Side-chain substitutions in a minibinder against a protein-disulfide reductase

The binder covers a largely helical surface on a protein-disulfide reductase from Protostomia, where prolines, a leucine and an alanine lie among polar side chains and accessible backbone groups.

Target sequence: MASVFAGAKLYKNGGGEVDASVLEGKTVGIYFSAHWCPPCRNFTPLLKDFHAELVDADAEFEIVFVSFDRNEEDLKKYLEEAHGEWYYLGLGDALIQSLSAKYEVSGIPALIIVKPNGDLVTKNGRADVQAKPPAQALKAWTA

Starting binder, 65 residues: NAAIRFHRRRIGQFENFYEDTLKEYREAMASGEASEAHIRELEDMLEEFMGVIELLKRKLAAELQ

The two are predicted to dock like this:
């Protein structure tokens, strides 16, 4: 699994807490987003369909949502209204701040793509999702 | 061709985003109560959506040749 999430507590959207080993062997999209962010509300549904297509094809790809929402109510509402069946960090997790700093996230939505070993592939995953068919984007990320 | 279908679908999606945002922008301008920051955000979104639409149309045109 990518070292960036080693030891992390992850939650499944629509489920409960899961071990970070669910990410083992997979290309991971680290998705920085918030419910209060209008461009995020446009992008999240596109990412949901992108992810669903890859999962339906049994691709080794997953998403971890890193929320900048400020309270559990907003987080829960956003997850229910727009997000796919993927993972997220709980509010207050130290990884929210450390991952944001590590990848120099200056605006949201941001989609950072990392290899199974944690190595950075691209900080421009948002653009790829917007402009490339899912299988083509994943092929480029894993090349 | 799957790439053609993808690009056509994405163009339609971003055209809808653009139209919804343009409506919101016009309402904000007409109200006189929207903040400058809110207006700038809407303008930035319109510019971005148009840029994505233009890119997708170039990709679609290349696929059709």
């Amino acid at each position: 699994m990518a070292s960036v999430f080693a030891g992390a507590k992850l939650y499944k959207n629509g489920g409960g807490e899961v071990d970070a080993s669910v990410l083992e062997g997979k290309t991971v999209g680290i998705y920085f987003s918030a419910h209060w962010c209008p461009p995020c509300r446009n992008f999240t549904p596109l990412l949901k369909d992108f992810h669903a297509e890859l999962v339906d094809a049994d691709a080794e790809f997953e998403i971890v949502f890193v929320s900048f929402d400020r309270n559990e109510e907003d987080l829960k509402k956003y997850l229910e209204e727009a997000h796919g069946e993927w993972y997220y960090l709980g509010l207050g997790d130290a990884l929210i701040q450390s991952l944001s700093a590590k990848y120099e996230v200056s605006g949201i939505p941001a989609l950072i793509i990392v290899k199974p070993n944690g190595d950075l592939v691209t900080k421009n995953g948002r653009a790829d999702v917007q402009a490339k068919p899912p299988a083509q984007a994943l092929k480029a990320w894993t090349a | 061709n799957a790439a053609i279908r993808f690009h056509r679908r994405r163009i339609g999606q971003f055209e809808n985003f653009y139209e919804d945002t343009l409506k919101e922008y016009r309402e904000a301008m007409a109200s006189g109560e929207a903040s400058e920051a809110h207006i700038r955000e809407l303008e930035d979104m319109l510019e971005e959506f148009m840029g994505v639409i233009e890119l997708l149309k170039r990709k679609l045109a290349a696929e059709l040749q």

From the binder's first helix, Phe6, Arg10, Phe14 and Phe17 cover target Asn42, Leu46 and the stretch from Val129 to Pro134. From its second helix, Met45 meets target Pro38 and Pro39, Glu48 pairs with Arg126, and Leu56 rests on Ala131. All structures and changes in binding described here are computed, not measured. Each design makes one substitution in the baseline, meaning the best binder so far.

Design 1. The substitution is p.Phe6Ile, in the first helix, and predicted binding worsens sharply. In the baseline, the aromatic ring lies against target Ala131, Lys132, Pro133 and Pro134. The variant cannot be placed reliably, so its contacts are unknown, but a smaller, branched side chain probably cannot replace a flat ring against these prolines.

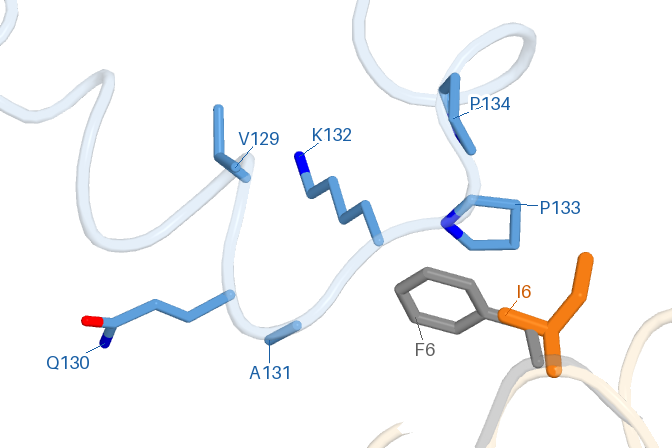
Close-up of p.Phe6Ile laid onto the baseline's pose, with the old side chain gray, the new one orange and target Val129 through Pro134 blue. Only one of the repeated predictions is pictured each time, with dashes for its possible hydrogen bonds; the text counts only contacts that most of the models share.

Design 2. As for p.Phe17Leu, in the first helix, the binder ends up with far worse predicted binding. Phenylalanine contacts target Asn42 and Leu46, whereas leucine keeps only Asn42. Hydrophobic character alone seems insufficient without the ring's size and shape.

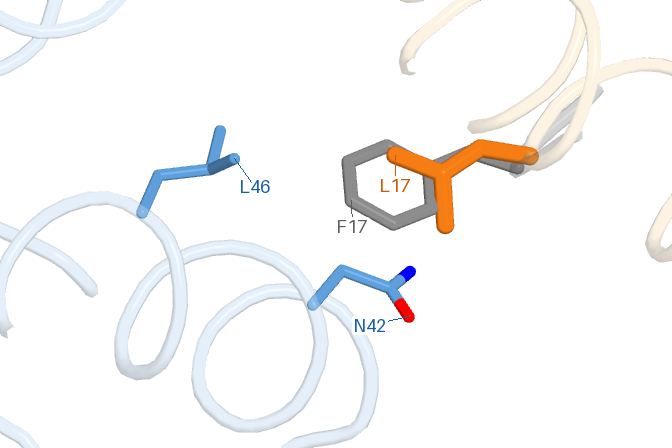
The p.Phe17Leu substitution beside target Asn42 and Leu46.

Design 3. With p.Arg9Lys installed in the first helix, the binder is expected to prove about equivalent. Arginine has no persistent target partner, and lysine only grazes target Asp49. The exchange conserves positive charge at the interface's edge, which may be why it matters little. The baseline keeps Arg9.

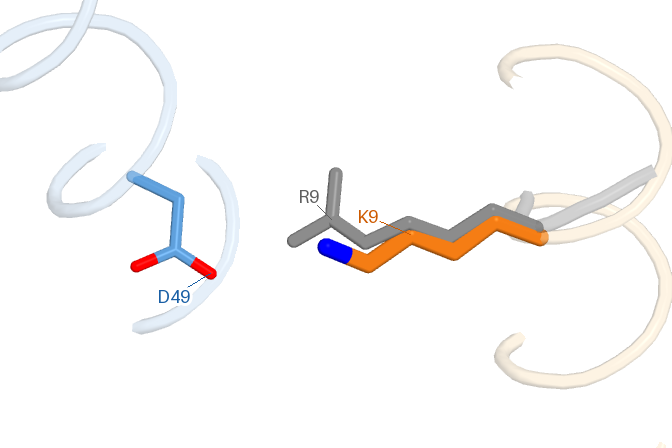
The p.Arg9Lys substitution beside target Asp49.

Design 4. For p.Phe17Gln, the computed verdict is strongly unfavorable. Glutamine still lies against target Asn42 and adds a hydrogen bond to its backbone, while binder Val52 gains contact with target Gln130. As with leucine, however, the contact with target Leu46 disappears. The new interactions apparently cannot repay the loss of the ring, and Phe17 stays.

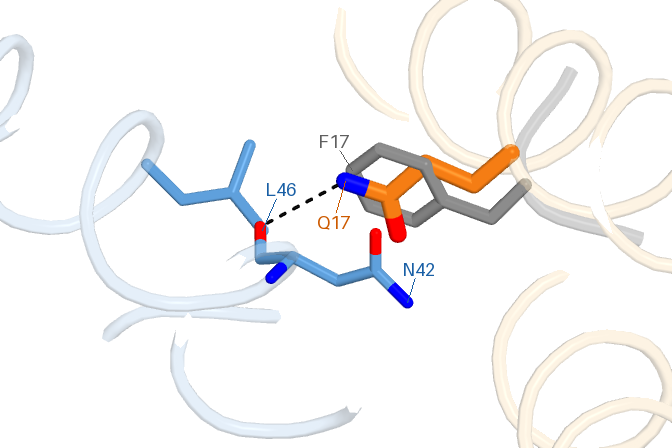
The p.Phe17Gln substitution with target Asn42 and Leu46.

Design 5. The mutant p.Glu48Leu, in the second helix, shows diminished binding in the prediction. Glutamate's salt bridge to target Arg126 gives way to a glancing touch, and binder Arg10 stops packing against target Gln130. The target's arginine likely prefers a polar partner, and leucine offers neither charge nor hydrogen bonding.

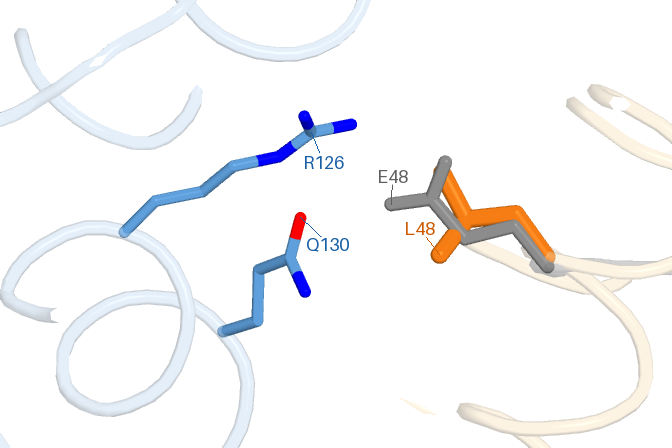
The p.Glu48Leu substitution with target Arg126 and Gln130.

Design 6. When p.Leu56Asn is tried in the second helix, modelled binding rises. Leucine rests on target Ala131; asparagine instead hydrogen-bonds to the backbone of target Gln130. Nearby, binder Val52 now meets Gln130, binder Leu55 settles against Ala131, and binder Lys59 bonds to the Ala131 backbone, although binder Arg10 loses its bond to the Gln130 backbone. A short amide may suit this exposed backbone and let neighboring side chains engage. This design becomes the baseline.

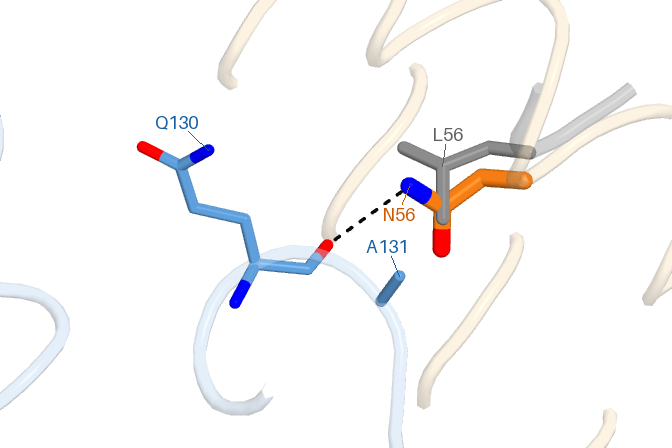
The p.Leu56Asn substitution with target Gln130 and Ala131.

Design 7. Here the substitution is p.Glu33Arg, in a binder loop, and predicted binding holds. Neither side chain keeps contact with the target, so the reversed charge presumably lies too far away to matter. It is not carried forward.

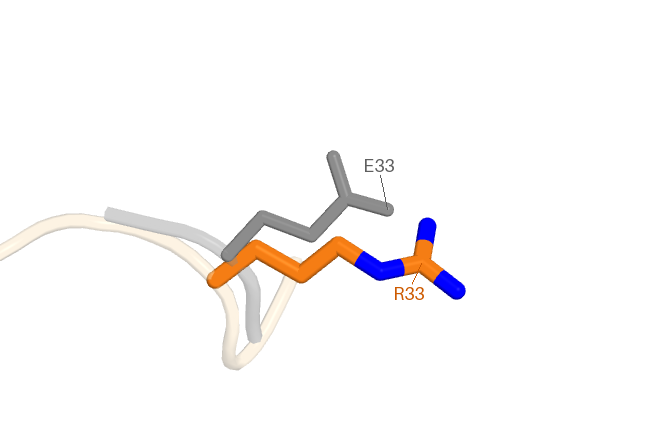
The p.Glu33Arg substitution, with no target residue near enough to draw.

Design 8. As for p.Glu48His, in the second helix, the binder ends up binding better in the model. In place of the salt bridge, histidine lies against target Arg126 and hydrogen-bonds to both Arg126 and Gln130. Taken with the leucine result, this suggests that the site rewards hydrogen bonding without requiring a negative charge, and that a polar ring adds useful packing. The new baseline carries His48 and Asn56.

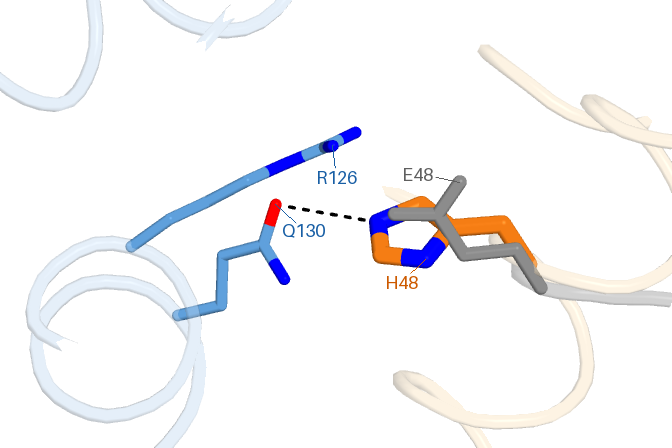
The p.Glu48His substitution with target Arg126 and Gln130.

Design 9. With p.Gln13Asn installed in the first helix, the binder is predicted to prove far inferior. Glutamine only brushes target Leu46, yet shortening it by one methylene leaves no dependable model of the complex. So light a contact does not explain so large a loss.

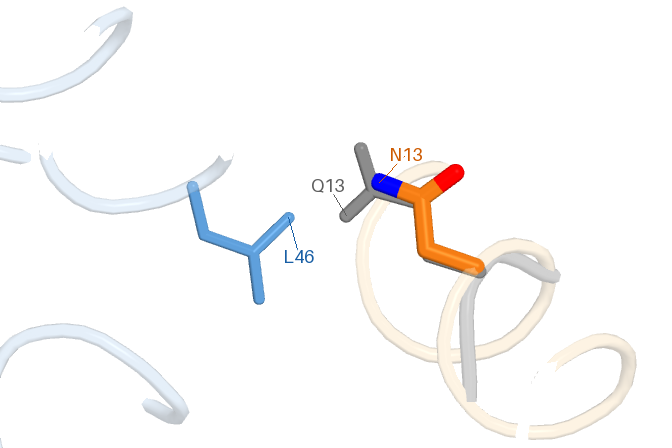
The p.Gln13Asn substitution laid onto the baseline's pose, beside target Leu46.

Design 10. Looking at p.Gln13Lys, the predicted verdict is strongly unfavorable. A longer, charged side chain replaces the amide near target Leu46, and again the binder's placement is uncertain. Since shorter and longer replacements both fare badly, glutamine's particular geometry may matter in a way its contacts do not reveal. Gln13 stays.

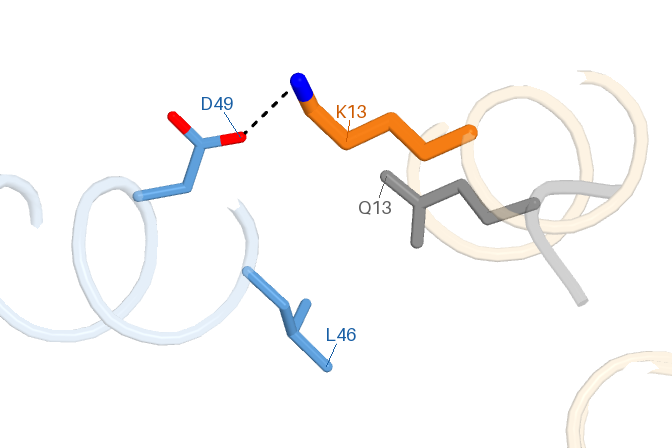
The p.Gln13Lys substitution with target Leu46 and Asp49.

Design 11. In the mutant p.Leu55Ala, on the second helix, computed binding is greatly diminished. Leucine sits against target Ala131, which alanine scarcely reaches. Because the target offers only a methyl side chain here, the binder probably has to supply the nonpolar bulk that closes the gap.

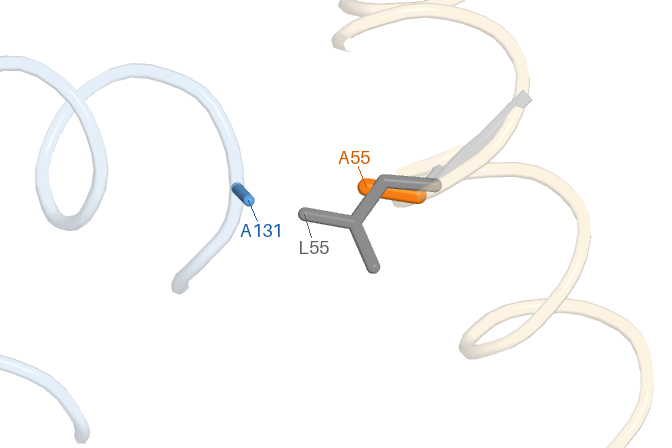
The p.Leu55Ala substitution beside target Ala131.

Design 12. When p.Ala3Glu is tried in the first helix, modelled binding holds steady. A faint contact with target Pro133 is exchanged for a hydrogen bond to target Gln136. An exposed hydrogen bond often gains little over bonding to water, which may be the case here. The baseline keeps Ala3.

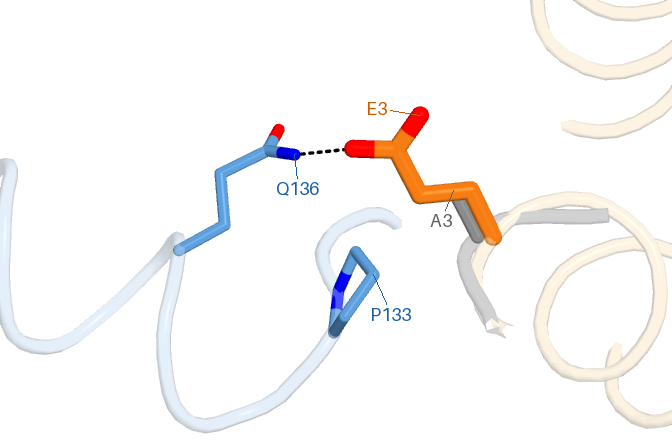
The p.Ala3Glu substitution with target Pro133 and Gln136.

Design 13. The loop substitution p.Glu33Arg returns, now alongside His48 and Asn56, and predicted binding is essentially unchanged. Once more, neither glutamate nor arginine has a lasting partner on the target, and the baseline stands.

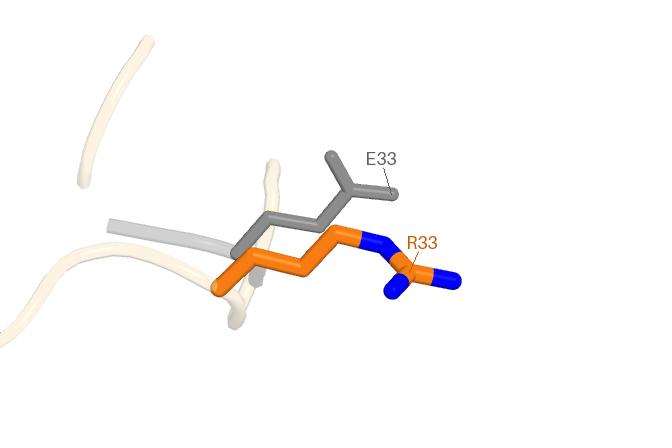
The p.Glu33Arg substitution, with no target residue within drawing range.

Design 14. As for p.Phe14Ala, in the first helix, the binder is expected to bind far worse. Phenylalanine spans target Leu46 and Gln130, which are distant in sequence but part of the same surface. With alanine, no trustworthy bound arrangement emerges. Removing the ring plausibly leaves a hollow in the middle of the interface.

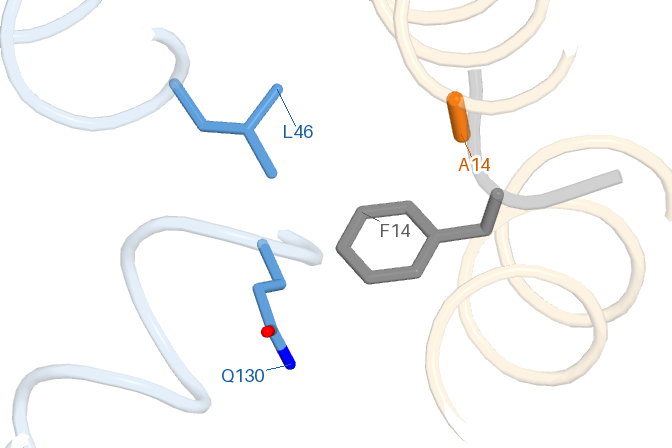
The p.Phe14Ala substitution with target Leu46 and Gln130.

Design 15. With p.His7Tyr installed in the first helix, the binder is predicted to prove roughly equivalent. Histidine skims target Ala131 and Pro133, while tyrosine packs against Pro133. Binder Gln13 and Phe17 also gain packing against target Leu46, as does binder Asn56 against target Ala131. The added contacts bring no clear benefit, for reasons the structure leaves open, and His7 stays.

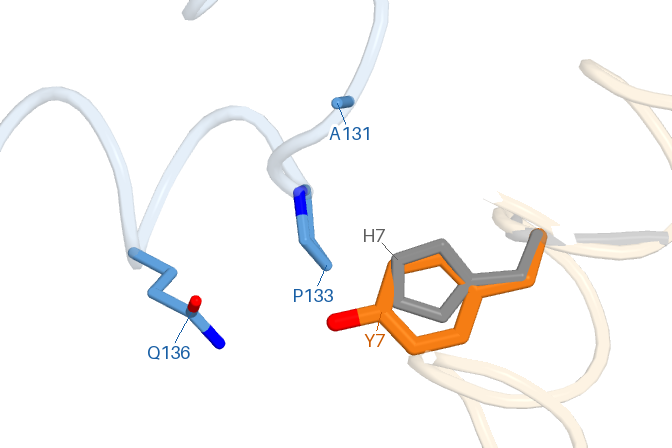
The p.His7Tyr substitution with target Ala131, Pro133 and Gln136.

Design 16. For p.His38Arg, in the second helix, the computed verdict is neutral. Neither residue engages the target consistently, so the added length and charge appear to go unused. The substitution is not kept.

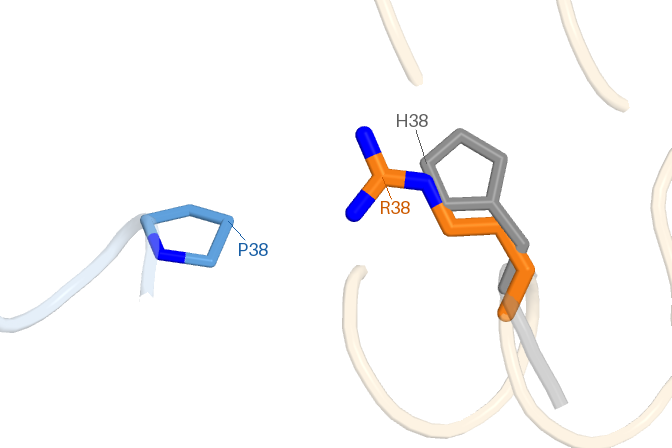
The binder's p.His38Arg substitution near target Pro38.

The best binder overall is design 8, which combines p.Leu56Asn with p.Glu48His. It is predicted to bind far better than the starting design, and its interface is modelled with confidence.

Final binder: NAAIRFHRRRIGQFENFYEDTLKEYREAMASGEASEAHIRELEDMLEHFMGVIELNKRKLAAELQ

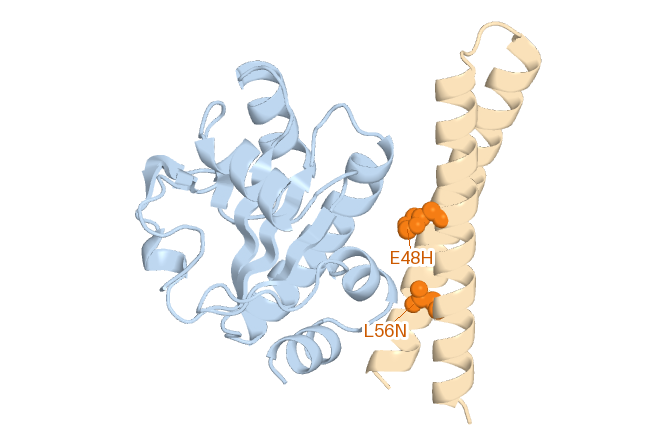
The whole final complex, with the target pale blue, the binder pale orange and the substituted side chains, His48 and Asn56, as orange spheres.

On the binder's first helix, the predictions favor aromatic rings: Phe6 against target Ala131 through Pro134, Phe14 across Leu46 and Gln130, and Phe17 on Asn42. They also favor keeping Gln13, despite its slight contact. Binder Arg10 bonds to the backbone of target Val129, and on the second helix Glu41 and Met45 together cover target Pro38 and Pro39, but no substitution tests these positions.

Further along the second helix, the predictions favor a polar ring at binder position 48 for target Arg126 and Gln130, a bulky nonpolar side chain at 55 for Ala131, and a short amide at 56 for the Gln130 backbone, with binder Val52 and Lys59 making contacts alongside. The substitutions tried at binder positions 3, 7, 9, 33 and 38 make little predicted difference. The changes to avoid, by these predictions, are shrinking the interface phenylalanines or Leu55, replacing Gln13, and placing a purely nonpolar side chain opposite target Arg126.